# Minibinder design against a phage tail assembly protein

The target was a phage tail assembly protein from Gammaproteobacteria.

Target sequence: MENPNSATITLNVPIKTSDKPIGSFTMRKPSAGELRGVKLFDMMQGDTAAYIEVLPRVTNPALTKGQAASLDLSDILQVMEKVGDWFAGKSESTPAA

Starting binder sequence: SEDEEDDEEALLAARLGRIQLSMVRKMPARGRRELAESAGDPDESEPGAIKRLFRQTLRLLRKRAKKASKKVRKVIRKVIREIEDFIAEN

This is the structural model for those sequences.
């Protein structure tokens, strides 16, 4: 089932881990609580610090802050585009879990 | 090399600008208010905050265009024009 509040991100540059590299992850639309301490304006500017705080809260597998900090800029822009789609094109939908 | 890095940075800036345009154009009034409120300047109007977002991106695009190859500069100028047109319309 396609869920408009969830997206799969295929990374241009896989994230190295102590185990297998992460080549993709799923991401869900952040709730208000998951955005705590993060400004939408900063996310819209592509501020990587904002994404380092949010991604661990909403990704599966859950990224660590260190892993989020290692993301290639082109992959940050992929994430930004999906977040933008959710906030720009939001319809009446239930909040993420 | 330094030339390839400059083109890459410029193209990423152009992609950022296009993503911002797409998001703001599609954004309902509630979303625009949230964006403006998150900008952190209580004296700044909603249209002013959105223009500031775009003016910051325009500044970046112009800086990157100066270092970019002719081919990439063409791409950047197109994005600059689209952003300037949006600002002028709003």
């Amino acid at each position: 089932m396609e869920n408009p509040n969830s997206a799969t991100i295929t990374l241009n540059v896989p994230i190295k881990t102590s185990d297998k590299p992460i080549g993709s992850f799923t991401m869900r639309k952040p709730s208000a609580g998951e955005l705590r301490g993060v400004k939408l304006f900063d996310m819209m500017q592509g501020d990587t610090a904002a994404y380092i705080e949010v991604l661990p809260r909403v990704t599966n597998p859950a990224l660590t802050k260190g892993q989020a900090a290692s993301l290639d800029l082109s992959d940050i822009l992929q994430v930004m585009e999906k977040v933008g789609d959710w906030f720009a094109g939001k319809s009446e939908s239930t909040p993420a879990a | 090399s330094e030339d390839e890095e400059d083109d890459e940075e410029a193209l990423l800036a152009a992609r950022l600008g296009r993503i911002q345009l797409s998001m703001v154009r599609k954004m309902p009034a509630r979303g625009r208010r949230e964006l403006a409120e998150s900008a952190g300047d209580p004296d700044e109007s909603e249209p002013g905050a959105i223009k500031r977002l775009f003016r910051q991106t325009l500044r970046l695009l112009r800086k990157r265009a100066k270092k970019a190859s002719k081919k990439v500069r063409k791409v950047i100028r197109k994005v600059i024009r689209e952003i300037e047109d949006f600002i002028a319309e709003n």

All structures and binding changes here were computed, with each variant judged on its predicted interface, and nothing was measured.

Candidate 1. Mutating the binder's Glu8 to Lys and Leu53 to Ile left predicted binding essentially unchanged. Position 8, in helix 1, made no lasting contact either way. In helix 3, Leu53 had rested against target Phe41, Met44 and Gln45, and Ile lost Met44 but kept the others, so a similar hydrophobic side chain seemed adequate. The starting design was kept.

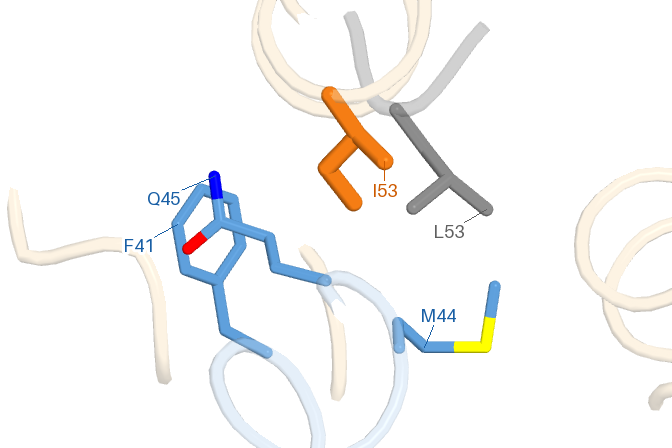
Leu53 to Ile beside target Phe41, Met44 and Gln45, with the old side chain gray, the new one orange and target residues blue. Throughout, dashed lines are the polar contacts of just the one model drawn; a bond that most other predictions lack is treated as absent in the text.

Candidate 2. Met27 to Gln with Leu53 to Ala was predicted to be very harmful. Met27, in a loop, had only grazed target Met44, Phe87 and Ala88. The variant could not be placed reliably, but Ala was probably too small to cover target Phe41 and Met44 as Leu had.

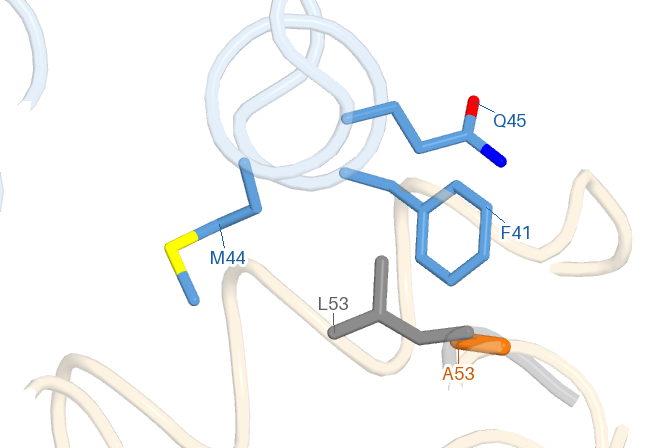
Leu53 to Ala, overlaid on the earlier pose, with target Phe41, Met44 and Gln45.

Candidate 3. Glu34 to Asp and Leu35 to Phe, both in helix 2, were predicted to be harmless but brought no gain. Asp34 lost only a marginal contact with target Leu40. Phe35, like Leu, lay against target Leu40, Phe41 and Met44, suggesting that this nonpolar patch could accept an aromatic ring.

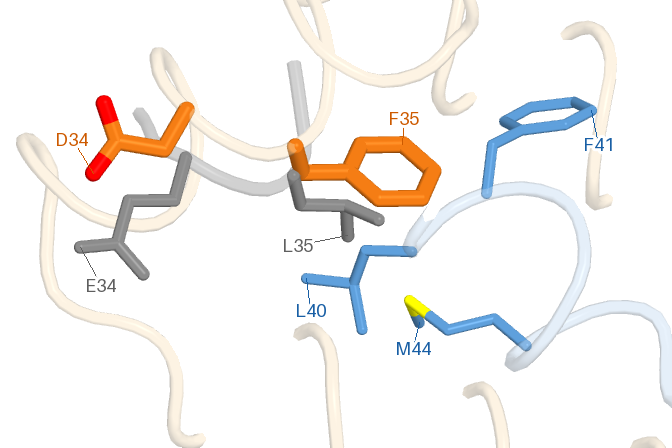
Leu35 to Phe and Glu34 to Asp near target Leu40, Phe41 and Met44.

Candidate 4. Leu16 to Phe and Lys26 to Met, both in helix 1, came out behind in the prediction. Phe16 kept target Leu77 and Met80 and also reached Gln45. Met26 still touched target Ala88, while binder Ser38 lost target Lys39. These small shifts did not clearly explain the decline.

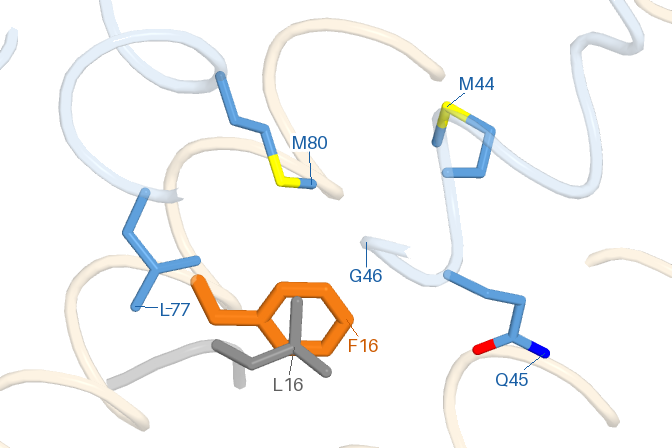
Leu16 to Phe among target Gln45, Leu77 and Met80.

Candidate 5. Arg15 to Tyr with Ala49 to Lys gave a poorer predicted binder. Arg15, in helix 1, had formed a salt bridge with target Glu81, hydrogen-bonded to the Ser74 backbone and leaned on Leu77. Ala49, in helix 3, had just brushed target Phe41. No dependable pose emerged, though neutral Tyr could not have replaced the salt bridge.

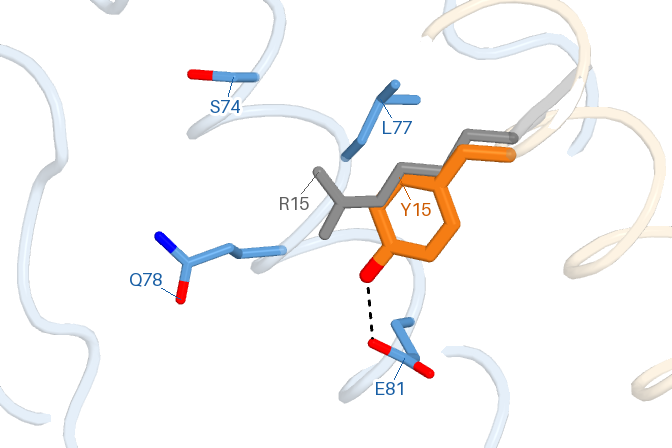
Arg15 to Tyr near target Ser74, Leu77 and Glu81.

Candidate 6. Predicted binding was reduced by Leu12 to Asn together with Leu53 to Gln. In helix 1, Leu12 had covered target Leu73, Ser74 and Leu77, whereas Asn touched only Leu77. Gln53 kept target Phe41 but lost Met44 and Gln45. Both mutations traded nonpolar packing for a polar amide, and either could have been responsible.

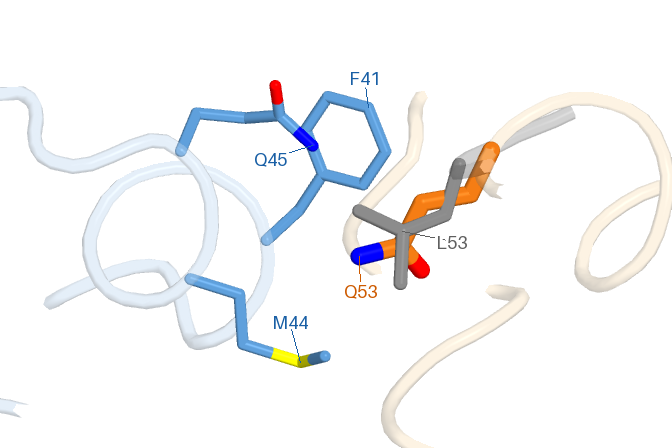
Leu53 to Gln beside target Phe41, Met44 and Gln45.

Candidate 7. Leu12 to Asn with Lys26 to Arg came out ahead in the prediction. Asn12 touched target Leu73 and Leu77 but not Ser74. Arg26 stayed against target Ala88 and added a salt bridge to Asp85, plausibly through its longer reach. Asn12 was evidently tolerable, which cast suspicion on Gln53 in candidate 6. This became the best design so far.

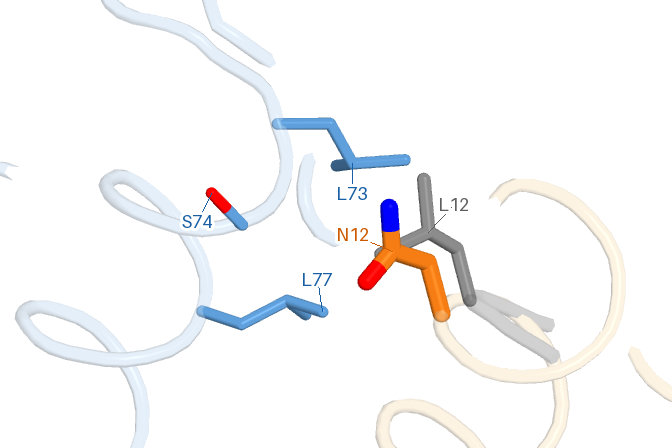
Leu12 to Asn near target Leu73, Ser74 and Leu77.

Candidate 8. Leu35 to Thr and Ala39 to Val, both in helix 2, sharply reduced predicted binding. Thr35 lost target Leu40, Phe41 and Met44, and Val39 lost Phe41. Binder Ser38 also let go of the target, although binder Ala49 picked up Phe41. Short Thr may have been unable to reach the patch, or Val may have been too bulky for Ala's place.

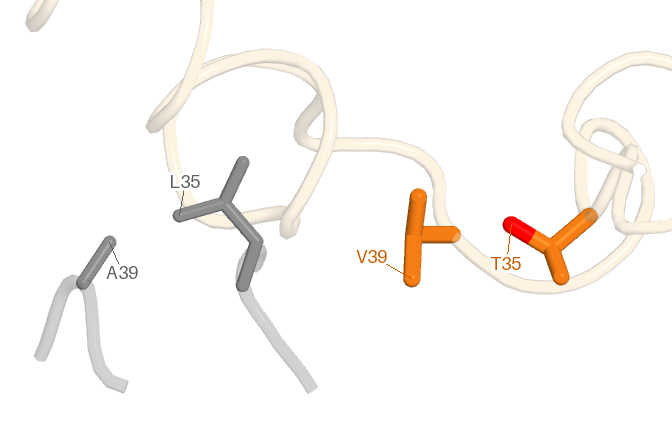
Leu35 to Thr and Ala39 to Val, with the old binder overlaid on the new pose and no target residue near enough to draw.

Candidate 9. Ile19 to Lys with Gln56 to Met was inferior by the score. Ile19, in helix 1, had nestled against target Leu77, Met80 and Glu81. Lys lost Leu77 and paired with Glu81, while binder Arg15 lost both, suggesting competition for the same acid. Met56, in helix 3, still touched target Gln45 but gave up Gln's hydrogen bond to it.

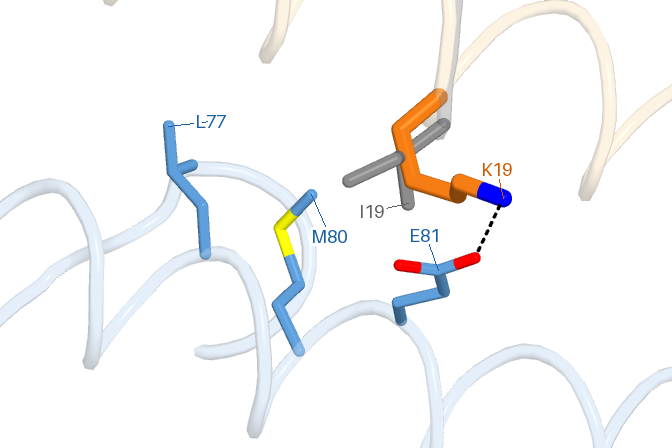
Ile19 to Lys beside target Leu77, Met80 and Glu81.

Candidate 10. Leu16 to Phe with Ile19 to Val fell far behind in the prediction. Both positions kept target Met80 but lost Leu77, with Phe16 now reaching target Gly46 and Val19 shorter than Ile. Uncovering the hydrophobic Leu77 was a likely cost.

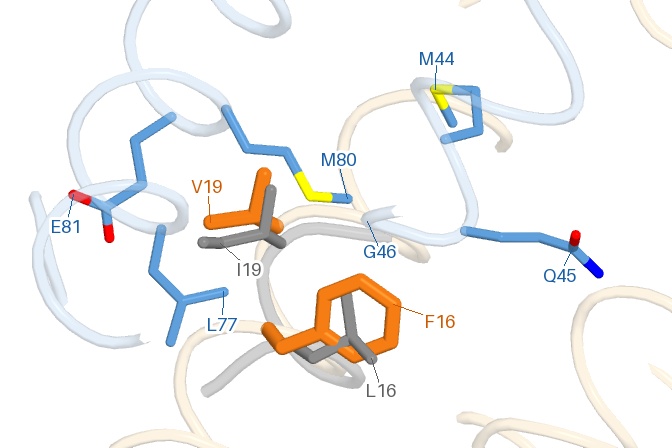
Leu16 to Phe and Ile19 to Val near target Gly46, Leu77 and Met80.

Candidate 11. Ser22 to Lys with Arg32 to Lys improved predicted binding. Ser22, in helix 1, had made no stable contact, but Lys formed salt bridges with target Glu81 and Asp85, a turn apart on their helix. Binder Arg15 also regained its hydrogen bond to the target Ser74 backbone. Position 32, in helix 2, stayed out of contact, so Lys22 was the likelier cause. Both mutations joined the best design so far.

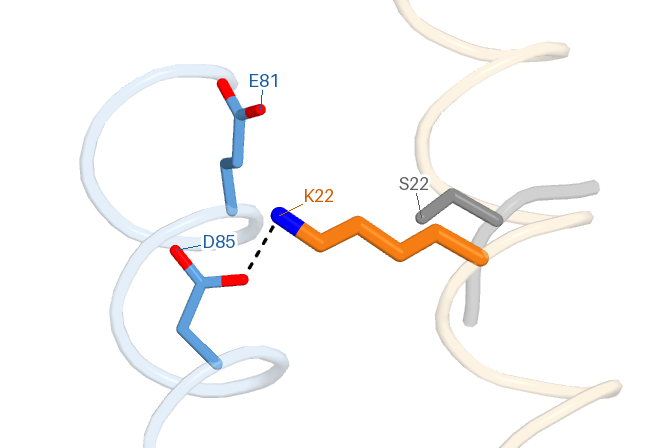
Ser22 to Lys with target Glu81 and Asp85.

Candidate 12. Arg15 to Met with Ser38 to Met made a much poorer predicted binder. Met15 kept target Leu77 but lost the Glu81 salt bridge and the Ser74 hydrogen bond. Met38, in helix 2, touched target Lys39 and Leu40 but lacked Ser's hydrogen bond to the Phe41 backbone. Nonpolar contact apparently could not replace these polar links.

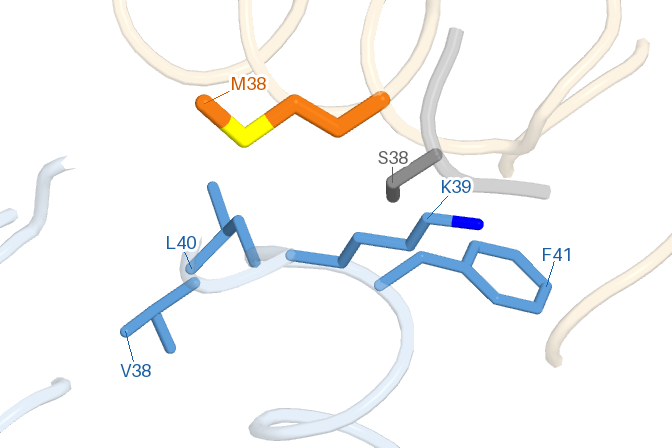
Ser38 to Met near target Lys39, Leu40 and Phe41.

Candidate 13. Predicted binding was about the same after Gly31 to Gln and Gln56 to Lys. Gln31, in helix 2, only skimmed target Leu40 and Phe87. Lys56 exchanged the hydrogen bond to target Gln45 for packing against Phe41, so that bond seemed dispensable. Neither mutation was adopted here.

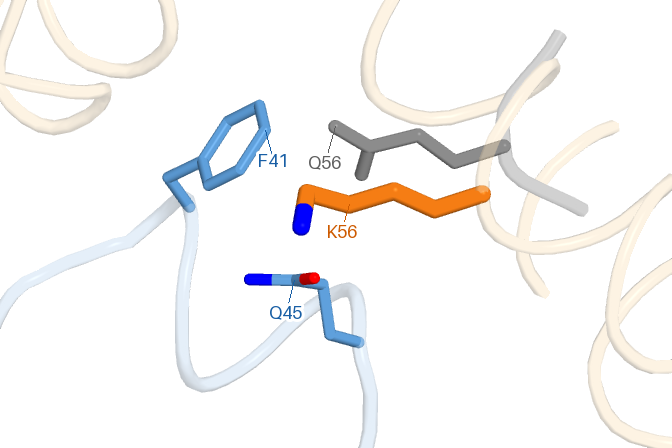
Gln56 to Lys beside target Phe41 and Gln45.

Candidate 14. Asn12 to Val with Ser38 to Tyr was far inferior by the score. Val12 kept target Leu73 and Leu77 but lost Ser74. Tyr38, like Met before it, lost the hydrogen bond to the target Phe41 backbone, perhaps because only a small side chain fitted. Binder Arg26 also left target Asp85 and approached the like-charged Lys90.

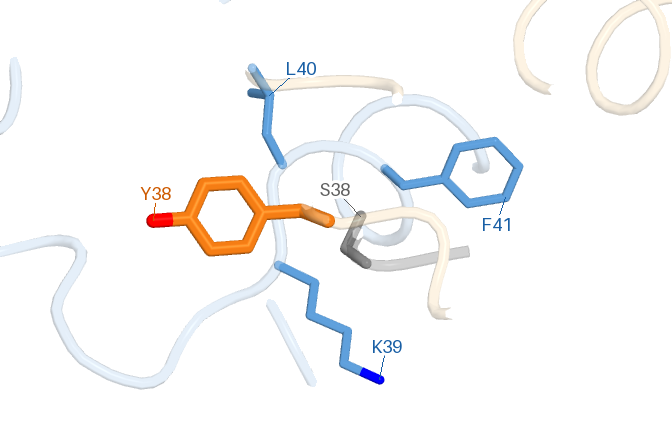
Ser38 to Tyr near target Lys39, Leu40 and Phe41.

Candidate 15. Gln20 to Arg and Met23 to Leu, both in helix 1, greatly reduced predicted binding. Arg20 kept the hydrogen bond to the target Met44 backbone and added one to that of Gln45. Leu23 held target Met44 and Gly84 but lost Met80, and binder Arg15, Leu16 and Arg26 also shed contacts. The bulkier Arg or the branched Leu may have unseated the helix.

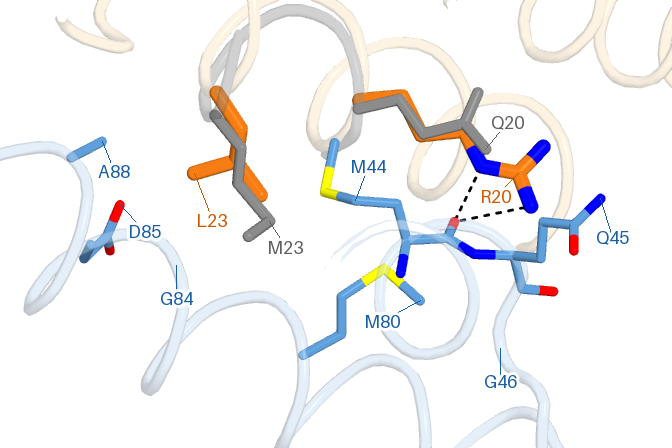
Met23 to Leu and Gln20 to Arg among target Met44, Gln45, Met80 and Gly84.

Candidate 16. Lys22 to Asn with Leu35 to His was predicted to be severely harmful. The pose was too uncertain to read contacts from. Neutral Asn could not have formed Lys22's salt bridges with target Glu81 and Asp85, and polar His probably suited target Leu40, Phe41 and Met44 less than Leu had.

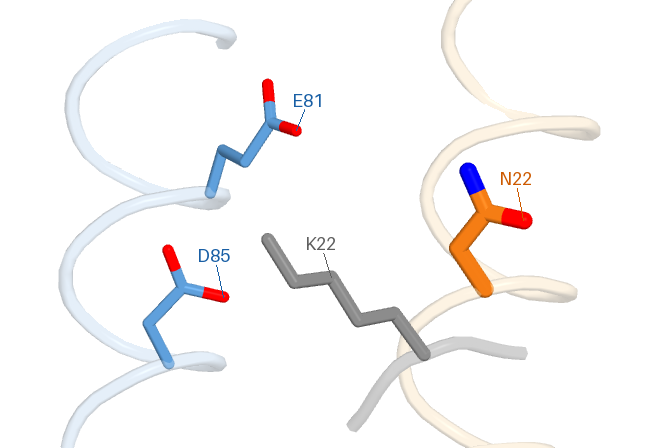
Lys22 to Asn near target Glu81 and Asp85.

Candidate 17. Glu8 to Arg with Gly31 to Gln was predicted to be helpful. Arg8 formed a salt bridge with target Asp72, which neither Glu nor the earlier Lys had done. Gln31 again only brushed target Leu40 and Phe87, making Arg8 the more plausible source of the gain. Binder Asn12 lost target Leu77 and binder Arg15 its hydrogen bond to target Ser74, yet this became the best design so far.

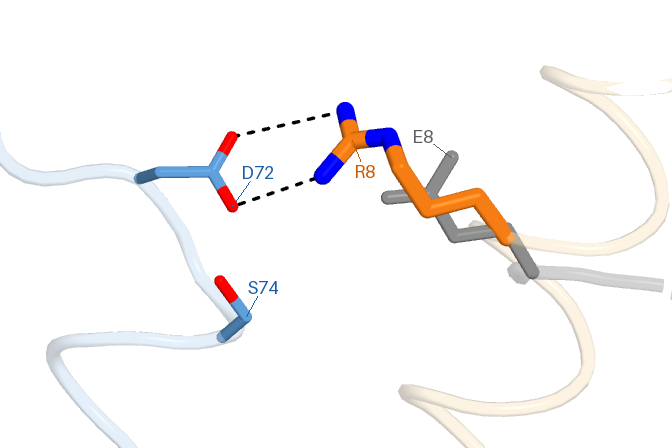
Glu8 to Arg near target Asp72 and Ser74.

Candidate 18. Leu16 to Tyr with Lys22 to Arg came out far behind in the prediction. Tyr16 kept Leu's contacts and added a hydrogen bond to the target Gln45 backbone, and Arg22 still paired with target Glu81 and Asp85. However, binder Met23 lost target Met80 and binder Arg26 lost target Asp85. The larger side chains may have crowded their neighbors.

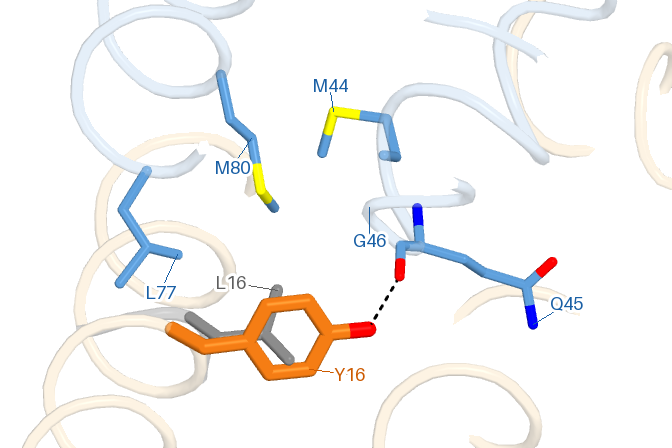
Leu16 to Tyr among target Gln45, Leu77 and Met80.

Candidate 19. Arg59 to Lys in helix 3 and Ile87 to Leu in helix 4 made no real difference to predicted binding. Both were conservative mutations at positions without lasting target contact, and neither was kept.

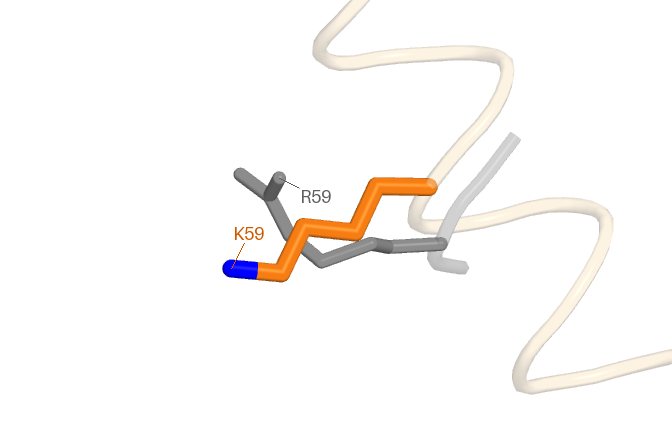
Arg59 to Lys, with no target residue close enough to draw.

The best design overall was candidate 17, which carried Glu8 to Arg, Leu12 to Asn, Ser22 to Lys, Lys26 to Arg, Gly31 to Gln and Arg32 to Lys. It was a far better predicted binder than the start, with a confidently modelled interface.

Final binder sequence: SEDEEDDREALNAARLGRIQLKMVRRMPARQKRELAESAGDPDESEPGAIKRLFRQTLRLLRKRAKKASKKVRKVIRKVIREIEDFIAEN

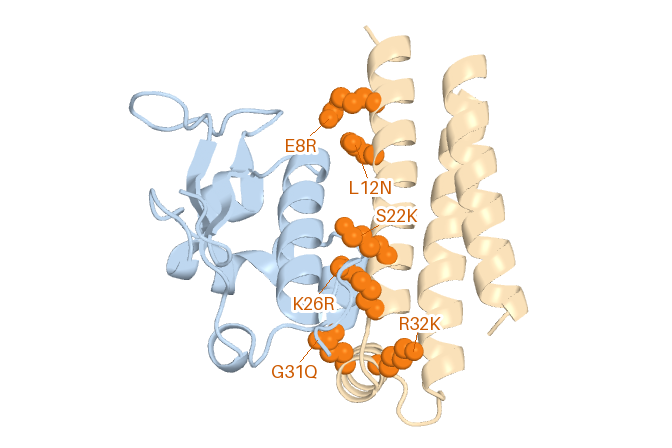
The final complex, with the target pale blue, the binder pale orange and side chains that differ from the start as orange spheres.

The predictions favored a hydrophobic center flanked by positive charge. Binder Leu16, Ile19 and Met23 covered target Leu77 and Met80, while binder Leu35, Ala39 and Leu53 covered the patch around target Phe41 and Met44. Phe at 35 and Ile at 53 were tolerated. Each improvement added a salt bridge to a target acid: Arg8 to Asp72, Lys22 to Glu81 and Asp85, and Arg26 to Asp85, alongside the original pairing of Arg15 with Glu81. Binder Ser38 and Gln20 supplied hydrogen bonds to the target backbone.

Mutations were always paired, so individual effects remain inferences. With that caveat, the predictions argued against aromatic rings at binder position 16, smaller or charged residues at 19, small or polar ones at 35 and 53, bulky ones at 38, and removing the positive charge at 15 or 22.